The target is HNS binding protein.

Target sequence: MAITKRCIISFDMKFVASSKDVEGYTKRMLDLSRKITNGEKVSGIELELARVAATEGIEASIELSMKSAIVGRLKDELREPQVSCSNFRVGFKR

Starting minibinder sequence: SRFNRAFDYLRARLSPQETLRLYYLVYLHRKRLEDAVGDPDAEIEVVDARLDYREEGPYVAIRVRREIRYRTSSGRVGRRRGSERLPRLRLKN

This is the structural model for those sequences.
């Protein structure tokens, strides 16, 4: 007899970006945005990061970048033949 | 080259955030021109840019070069190139 269980996991995570980290990210977004404006093809996530940086600000873009990285890493770490994960949610406070 | 030089000039005078907004606004306008021409292979190149400070904030005046394709009655493909100034782009304050 097969057994199926649904598990829900929730935890808080603190991320600290130094002024140097923020400056480096900003330079990456400037380079990325220049490439996009020049017609170079980029990934969908890269286009979205640049769009958010321009329309909502660098902090919002960093948050999106972290969300994408966290979800991607969790999917990789939790990949097992008998496990399927869905409904990843990442929210930012403060 | 000419695009990079114009943006180097602007970068020296704009904040990083203003520069990101400029890139995004130029990208949006480029997409709008491509849609209006109806040719996904149309080439649109920024060839000049000027910074214009006003009471409500900085504006950028952009000049672009574009290529428009057409088909003659004989079926040959012709090409027409033009240069135009974009409407002034308001950088958000």
């Amino acid at each position: 007899m097969a057994i199926t269980k649904r598990c829900i996991i929730s935890f808080d995570m603190k991320f600290v970006a130094s002024s140097k980290d923020v400056e480096g990210y900003t330079k990456r977004m400037l380079d990325l945005s220049r490439k996009i404006t020049n017609g170079e093809k980029v990934s969908g996530i890269e286009l979205e990061l640049a769009r958010v940086a321009a329309t909502e600000g660098i902090e919002a873009s960093i948050e999106l970048s972290m969300k994408s990285a966290i979800v991607g890493r969790l999917k990789d770490e939790l990949r097992e033949p008998q496990v399927s994960c869905s409904n990843f949610r990442v929210g930012f406070k403060r | 080259s000419r695009f990079n030089r114009a943006f180097d000039y602007l970068r020296a005078r704009l904040s990083p955030q203003e520069t990101l907004r400029l890139y995004y606004l130029v990208y949006l306008h480029r997409k709008r021109l491509e849609d209006a021409v109806g040719d996904p292979d149309a080439e649109i190149e920024v060839v000049d840019a000027r910074l214009d400070y006003r009471e409500e904030g900085p504006y950028v005046a952009i000049r672009v070069r574009r290529e428009i394709r057409y088909r003659t009655s004989s079926g040959r493909v012709g090409r027409r190139r033009g240069s135009e100034r974009l409407p002034r782009l308001r950088l958000k304050n």

Nothing here is measured: all structures and outcomes are computed predictions.

Q: How does a variant with Val26→Ala and Arg30→Gln, both in the binder's helix 2, stack up against the starting design on predicted binding?

A: Far behind it. Originally, Val26 rests against target Thr37, while Arg30 hydrogen-bonds to the backbone of target Thr37 and Asn38. The variant cannot be placed reliably on the target, and neither mutation can be blamed alone. The starting sequence remains the working design.

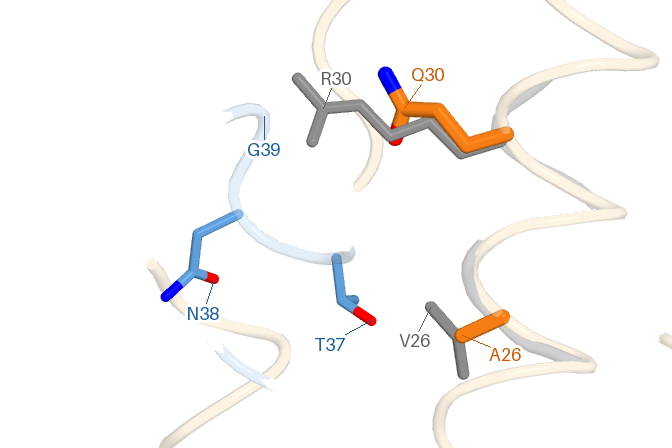
Val26→Ala and Arg30→Gln beside target Thr37, Asn38 and Gly39, with old side chains in gray, new ones in orange and target residues in blue. These views use one predicted model apiece and draw its polar contacts as dashes; the text follows the consensus of the predictions, so the two can differ.

Q: Does predicted binding rise after Arg21→Val and Arg30→Asn in helix 2?

A: No, it falls. Arg21 only grazes target Ala54, whereas Arg30 bonds to the target backbone at Thr37 and Asn38. Asparagine may be too short to do the same, but with paired mutations and no dependable model of the complex, the cause stays open. Neither is kept.

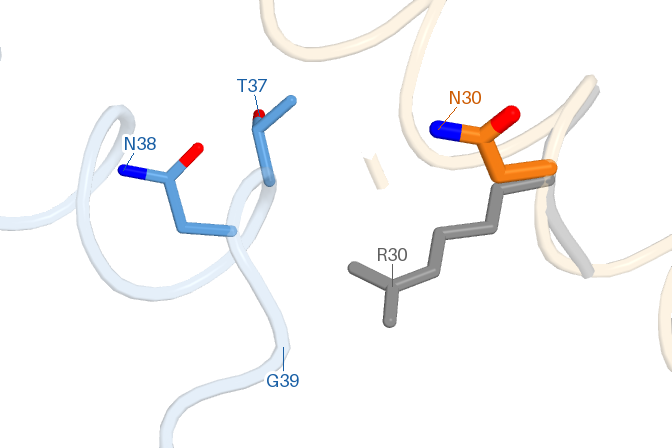
Arg30→Asn near target Thr37, Asn38 and Gly39.

Q: Is the helix 2 variant Tyr23→Ile expected to lose affinity for the target?

A: Yes, a great deal. Tyr23 lies across target Ser33, Arg34 and Thr37, with a backbone hydrogen bond to Thr37. With isoleucine, no clear binding arrangement emerges. A compact, branched side chain probably cannot cover this stretch of helix as the broad ring does, so tyrosine stays.

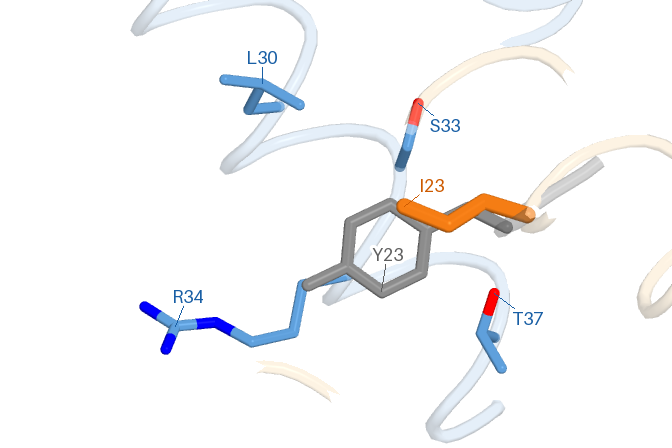
Tyr23→Ile with target Leu30, Ser33, Arg34 and Thr37.

Q: Does Arg21→Ala in helix 2 make the modelled binder stickier?

A: No, less sticky. Arg21 makes only glancing contact with target Ala54, yet without it the binder's placement becomes uncertain. The contacts do not explain this loss. The mutation is dropped.

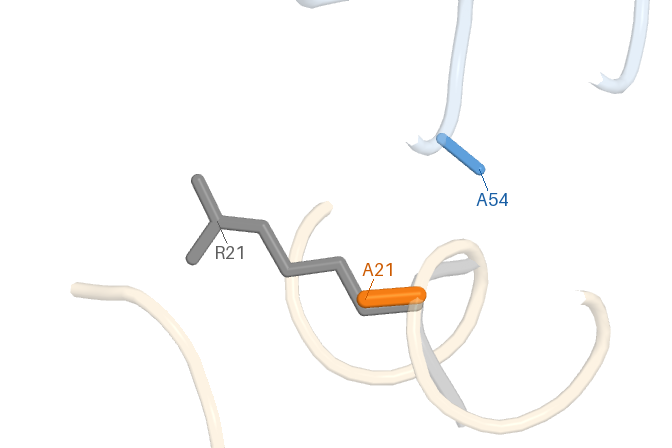
Arg21→Ala next to target Ala54.

Q: How does Arg30→Tyr in helix 2 compare with the working design on computed binding?

A: Roughly level. Arginine's hydrogen bonds to the backbone of target Thr37 and Asn38 give way to tyrosine packing against Thr37. Meanwhile, binder Arg2 picks up hydrogen bonds to those same target residues, which may offset the loss. The working design keeps Arg30.

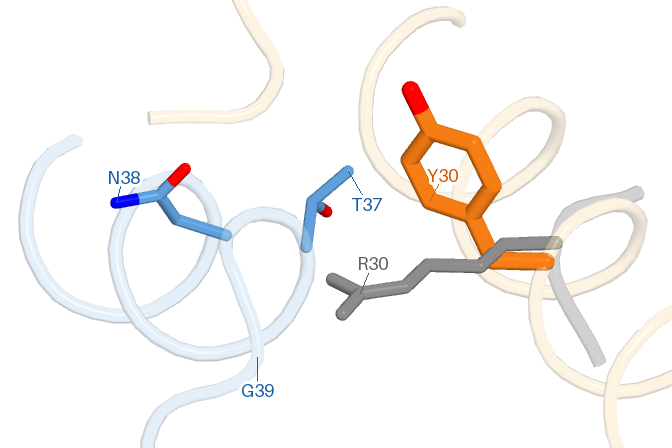
Arg30→Tyr alongside target Thr37, Asn38 and Gly39.

Q: Does computed binding rise after Arg11→Gln in helix 1?

A: Yes, it rises. Arg11 has no lasting contact with the target, and Gln11 merely brushes target Leu30 and Arg34. The gains appear nearby: binder Asn4 forms hydrogen bonds with target Arg34, and binder Phe7 settles against target Thr37. Removing a positive charge plausibly lets helix 1 approach the positive Arg34 more easily. Gln11 joins the working design.

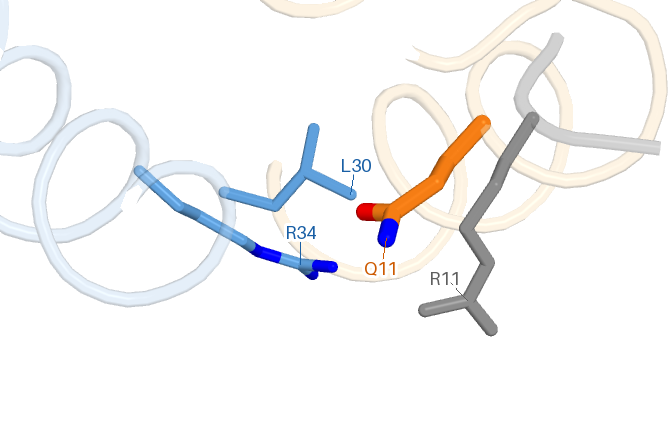
Arg11→Gln with target Leu30 and Arg34.

Q: Does a variant with Phe7→Asp in helix 1 and Pro16→Ile in helix 2 lose predicted affinity?

A: Yes, and heavily. Phe7 packs against target Thr37, while Pro16 lightly touches target Thr26 and Leu30. The variant has no trustworthy bound structure. Trading a ring for a small charged group could cost packing, and replacing proline could alter the local backbone, but these effects cannot be separated. Both mutations are discarded.

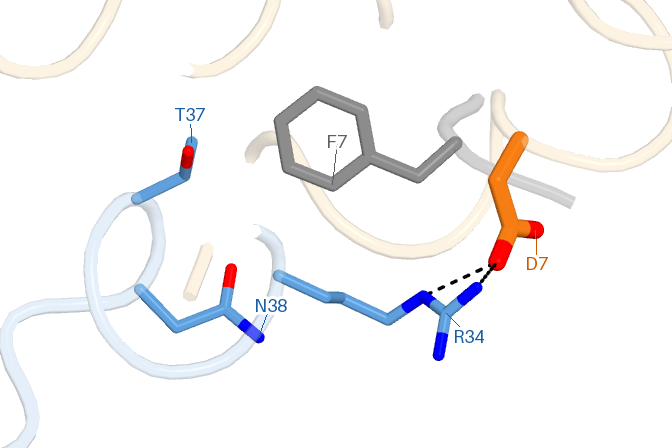
Phe7→Asp near target Arg34, Thr37 and Asn38.

Q: Are Phe3→Ser in helix 1 and Leu20→Phe in helix 2 together predicted to make the binder stickier?

A: Yes, stickier. Phe3 leans on target Asn38, which Ser3 scarcely reaches. Leu20 contacts target Met29, Leu30 and Ala54, and Phe20 keeps these while extending to Thr26, Ala53 and Ile58, a largely nonpolar patch suited to a big hydrophobic ring. Binder Phe7 adds packing against target Arg34 and Asn38, and binder Pro16 against target Thr26, although binder Val26 slips off target Thr37. This trial alone cannot divide the credit. Both mutations are carried forward.

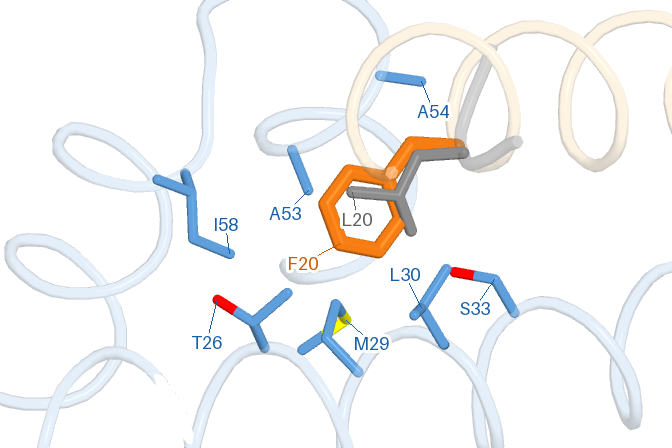
Leu20→Phe among target Thr26, Met29, Leu30, Ala53, Ala54 and Ile58.

Q: Where does the reversal Phe20→Leu stand against the working design on predicted binding?

A: Behind it. Leucine retreats to target Met29, Leu30 and Ala54. Binder Phe7 also loses its packing with target Asn38, and binder Arg30 its bond to the backbone of target Thr37. Because Ser3 is unchanged, this trial isolates a benefit of phenylalanine, probably its fuller coverage of the patch. Phe20 stays.

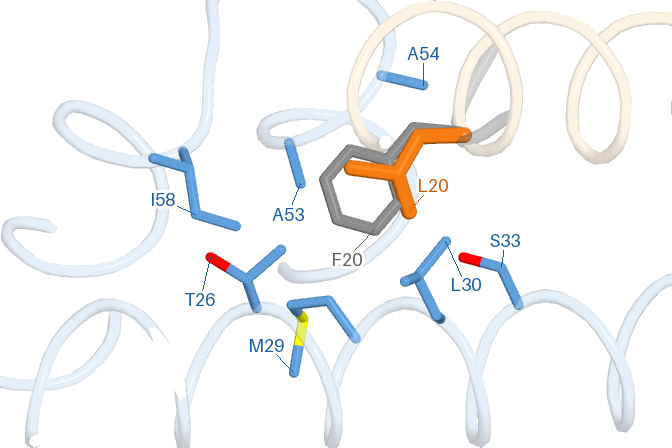
Phe20→Leu among target Thr26, Met29, Leu30, Ala53, Ala54 and Ile58.

Q: Does modelled binding rise after Asp8→Glu in helix 1?

A: No, it falls sharply. Asp8 forms a salt bridge with target Arg34, but Glu8 hardly meets it. Binder Asn4 loses its hydrogen bonds to Arg34 too, though binder Val26 regains packing with target Thr37. Since the charge is the same, the extra methylene probably upsets the geometry around the arginine. Asp8 is retained.

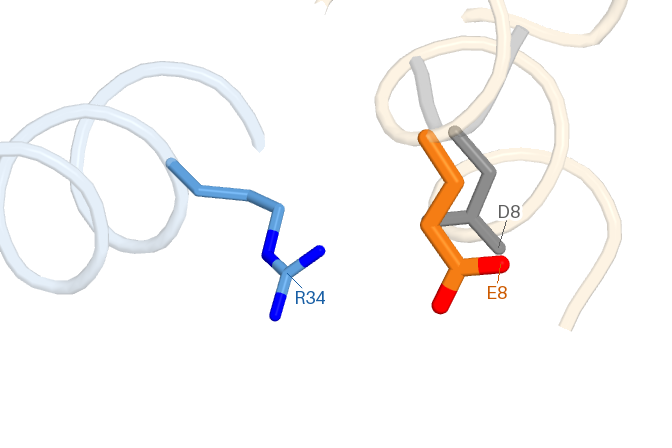
Asp8→Glu beside target Arg34.

Q: Does a variant with Phe7→Leu in helix 1 and Phe20→Leu in helix 2 lose computed affinity?

A: Yes, affinity is lost in the model. Phe7 covers target Arg34, Thr37 and Asn38, whereas Leu7 just skims Arg34 and Asn38. Leu20 gives up target Thr26 and Ile58. Target Arg34 gains a hydrogen bond with binder Gln11 and loses one with binder Asn4. Phe20→Leu already hurts by itself, so the cost of Leu7 is unclear. Neither is adopted.

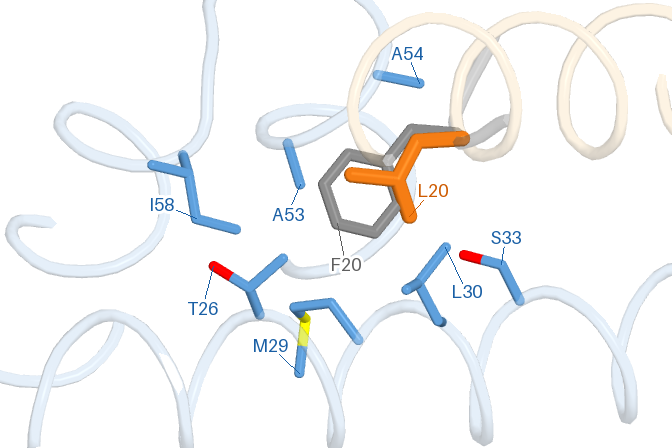
Phe20→Leu with target Thr26, Met29, Leu30, Ala53, Ala54 and Ile58.

Q: Is Tyr27→Ala in helix 2 expected to make the binder stickier?

A: No, less sticky. Tyr27 packs against target Ile36, Thr37 and Leu47 and has a backbone hydrogen bond with Thr37. Alanine retains only the Thr37 packing, suggesting that the ring's reach to the hydrophobic residues matters. Binder Gln11 and Tyr23 gain hydrogen bonds to target Arg34, but binder Asn4, Phe7 and Arg30 all shed contacts. Tyr27 remains.

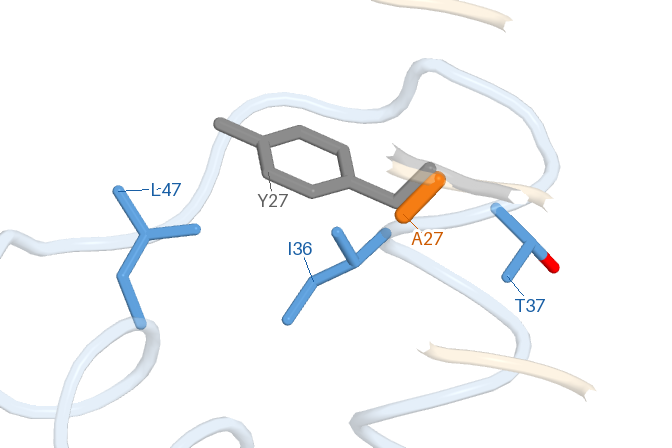
Tyr27→Ala facing target Ile36, Thr37 and Leu47.

Q: How does Phe20→Asn in helix 2 stack up against the working design on modelled binding?

A: Far behind it. The phenylalanine ring sits among target Met29, Leu30, Ile58 and their neighbours, while the asparagine variant finds no convincing position on the target. A small polar amide is likely a poor match for that greasy surface. The working design is unchanged.

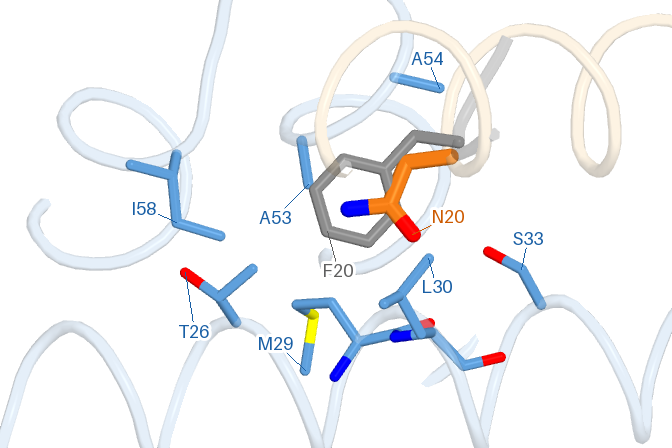
Phe20→Asn amid target Thr26, Met29, Leu30, Ala53, Ala54 and Ile58.

Q: Does predicted binding go up after Tyr23→Gln in helix 2?

A: No, it drops steeply. Glutamine touches target Ser33 and Ile36 but lacks tyrosine's contacts with Arg34 and Thr37. Binder Asn4 switches its hydrogen bonding from target Arg34 to Asn38, binder Phe7 leaves Asn38, and binder Val26 returns to target Thr37. As both isoleucine and glutamine fare badly here, tyrosine's shape seems to matter more than polarity alone. Tyr23 is kept.

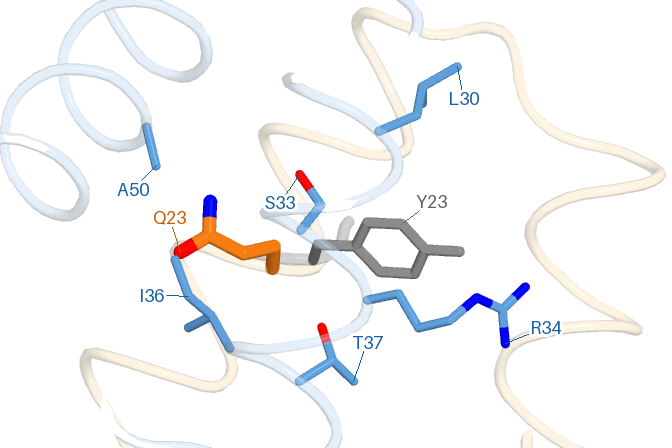
Tyr23→Gln near target Leu30, Ser33, Arg34, Ile36, Thr37 and Ala50.

Q: Is the helix 2 variant Phe20→Ala predicted to lose affinity?

A: Yes, by a wide margin. A methyl group replaces the ring that spans the patch around target Met29, Ala54 and Ile58, and the complex can no longer be modelled with confidence. Phenylalanine outranks leucine, and alanine costs more still, consistent with a need for hydrophobic bulk. The mutation is set aside.

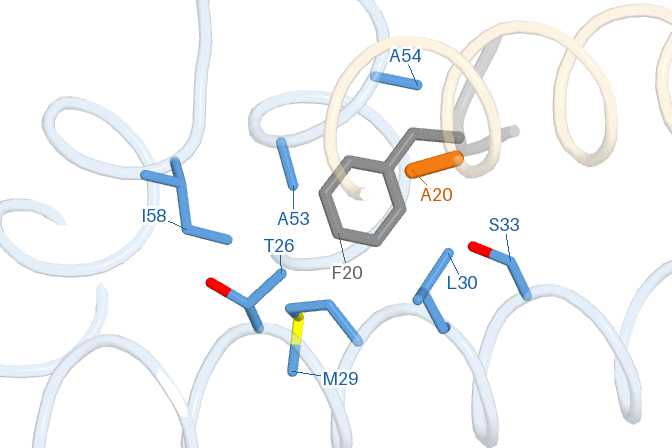
Phe20→Ala among target Thr26, Met29, Leu30, Ala53, Ala54 and Ile58.

Q: Does Val26→Ser in helix 2 make the modelled binder stickier?

A: Yes, stickier. Valine is only in marginal contact with target Thr37, while serine hydrogen-bonds to it. Arg66, on the binder's strand 2, also gains hydrogen bonds to Thr37, including to its backbone. These polar links apparently outweigh the packing lost between binder Phe7 and target Asn38, and between binder Tyr24 and target Thr55. Ser26 enters the working design.

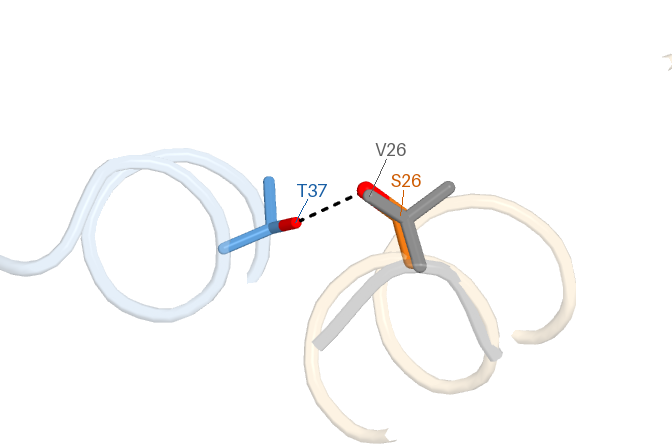
Val26→Ser next to target Thr37.

Q: How does Tyr24→Val in helix 2 compare with the working design on predicted binding?

A: Far behind it. Tyr24 lies against target Arg51 and Ala54. Valine is probably too short to replace that packing and is less comfortable in a helix, though the variant's placement is too doubtful to read new contacts from. Tyr24 stays.

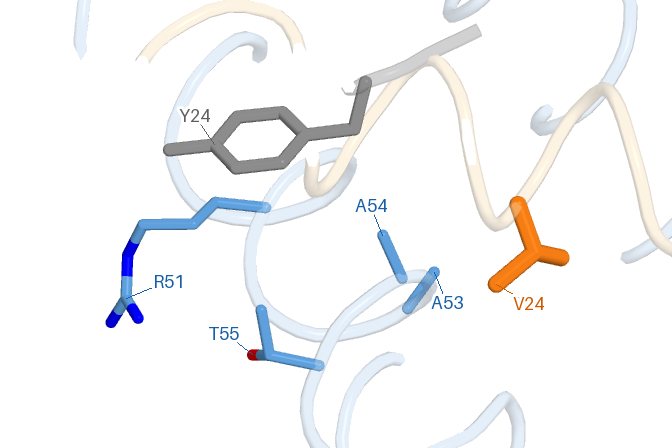
Tyr24→Val, overlaid on the working design's pose, with target Arg51, Ala53, Ala54 and Thr55.

Q: Does computed binding rise after Tyr27→Val in helix 2?

A: No, it falls a long way. Tyrosine reaches target Ile36, Thr37 and Leu47, whereas the valine variant yields no reliable complex. Alanine is smaller yet cost less in its trial, so lost reach is unlikely to be the whole story, and valine's branching close to the helix backbone may add a penalty. The mutation is not kept.

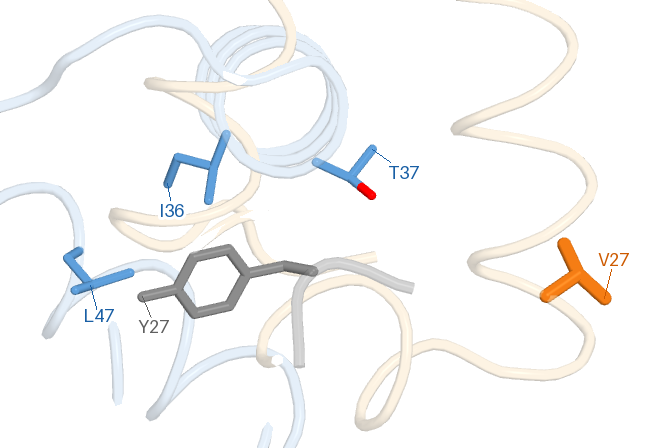
Tyr27→Val, overlaid on the working design's pose, with target Ile36, Thr37 and Leu47.

The best design overall carries Phe3→Ser, Arg11→Gln, Leu20→Phe and Val26→Ser. It ranks far above the starting design in predicted binding, and its interface is modelled with confidence.

Final sequence: SRSNRAFDYLQARLSPQETFRLYYLSYLHRKRLEDAVGDPDAEIEVVDARLDYREEGPYVAIRVRREIRYRTSSGRVGRRRGSERLPRLRLKN

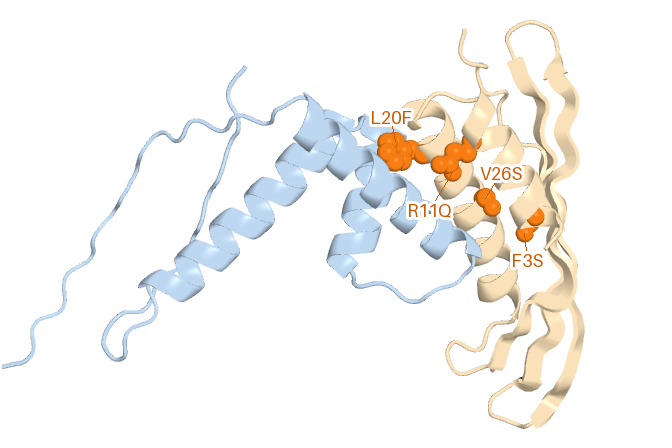
The whole final complex, with the target in pale blue, the binder in pale orange and side chains that differ from the start as orange spheres.

The predictions favor a binder whose helix 2 presents an aromatic face. Position 20 does best with a large hydrophobic ring against target Met29, Leu30, Ala53, Ala54 and Ile58. Tyrosine is preferred at position 23, over target Ser33, Arg34 and Thr37; at 24, against target Arg51 and Ala54; and at 27, against target Ile36, Thr37 and Leu47.

Around that face, they favor well-fitted polar groups. Target Arg34 pairs with binder Asp8 and Asn4, and neutral glutamine does better than arginine at binder position 11. Target Thr37 takes hydrogen bonds from the binder's small Ser26 and from its Arg66. Binder Phe7 adds packing and Arg30 bonds to the target backbone, although Phe7 is never tested alone and tyrosine at 30 performs about as well as arginine.

The changes to avoid, by these predictions, are smaller or polar side chains at binder position 20, nonaromatic replacements for the tyrosines at 23, 24 and 27, and lengthening Asp8 to glutamate. Arg21 is also best left in place, even though its contacts do not show why.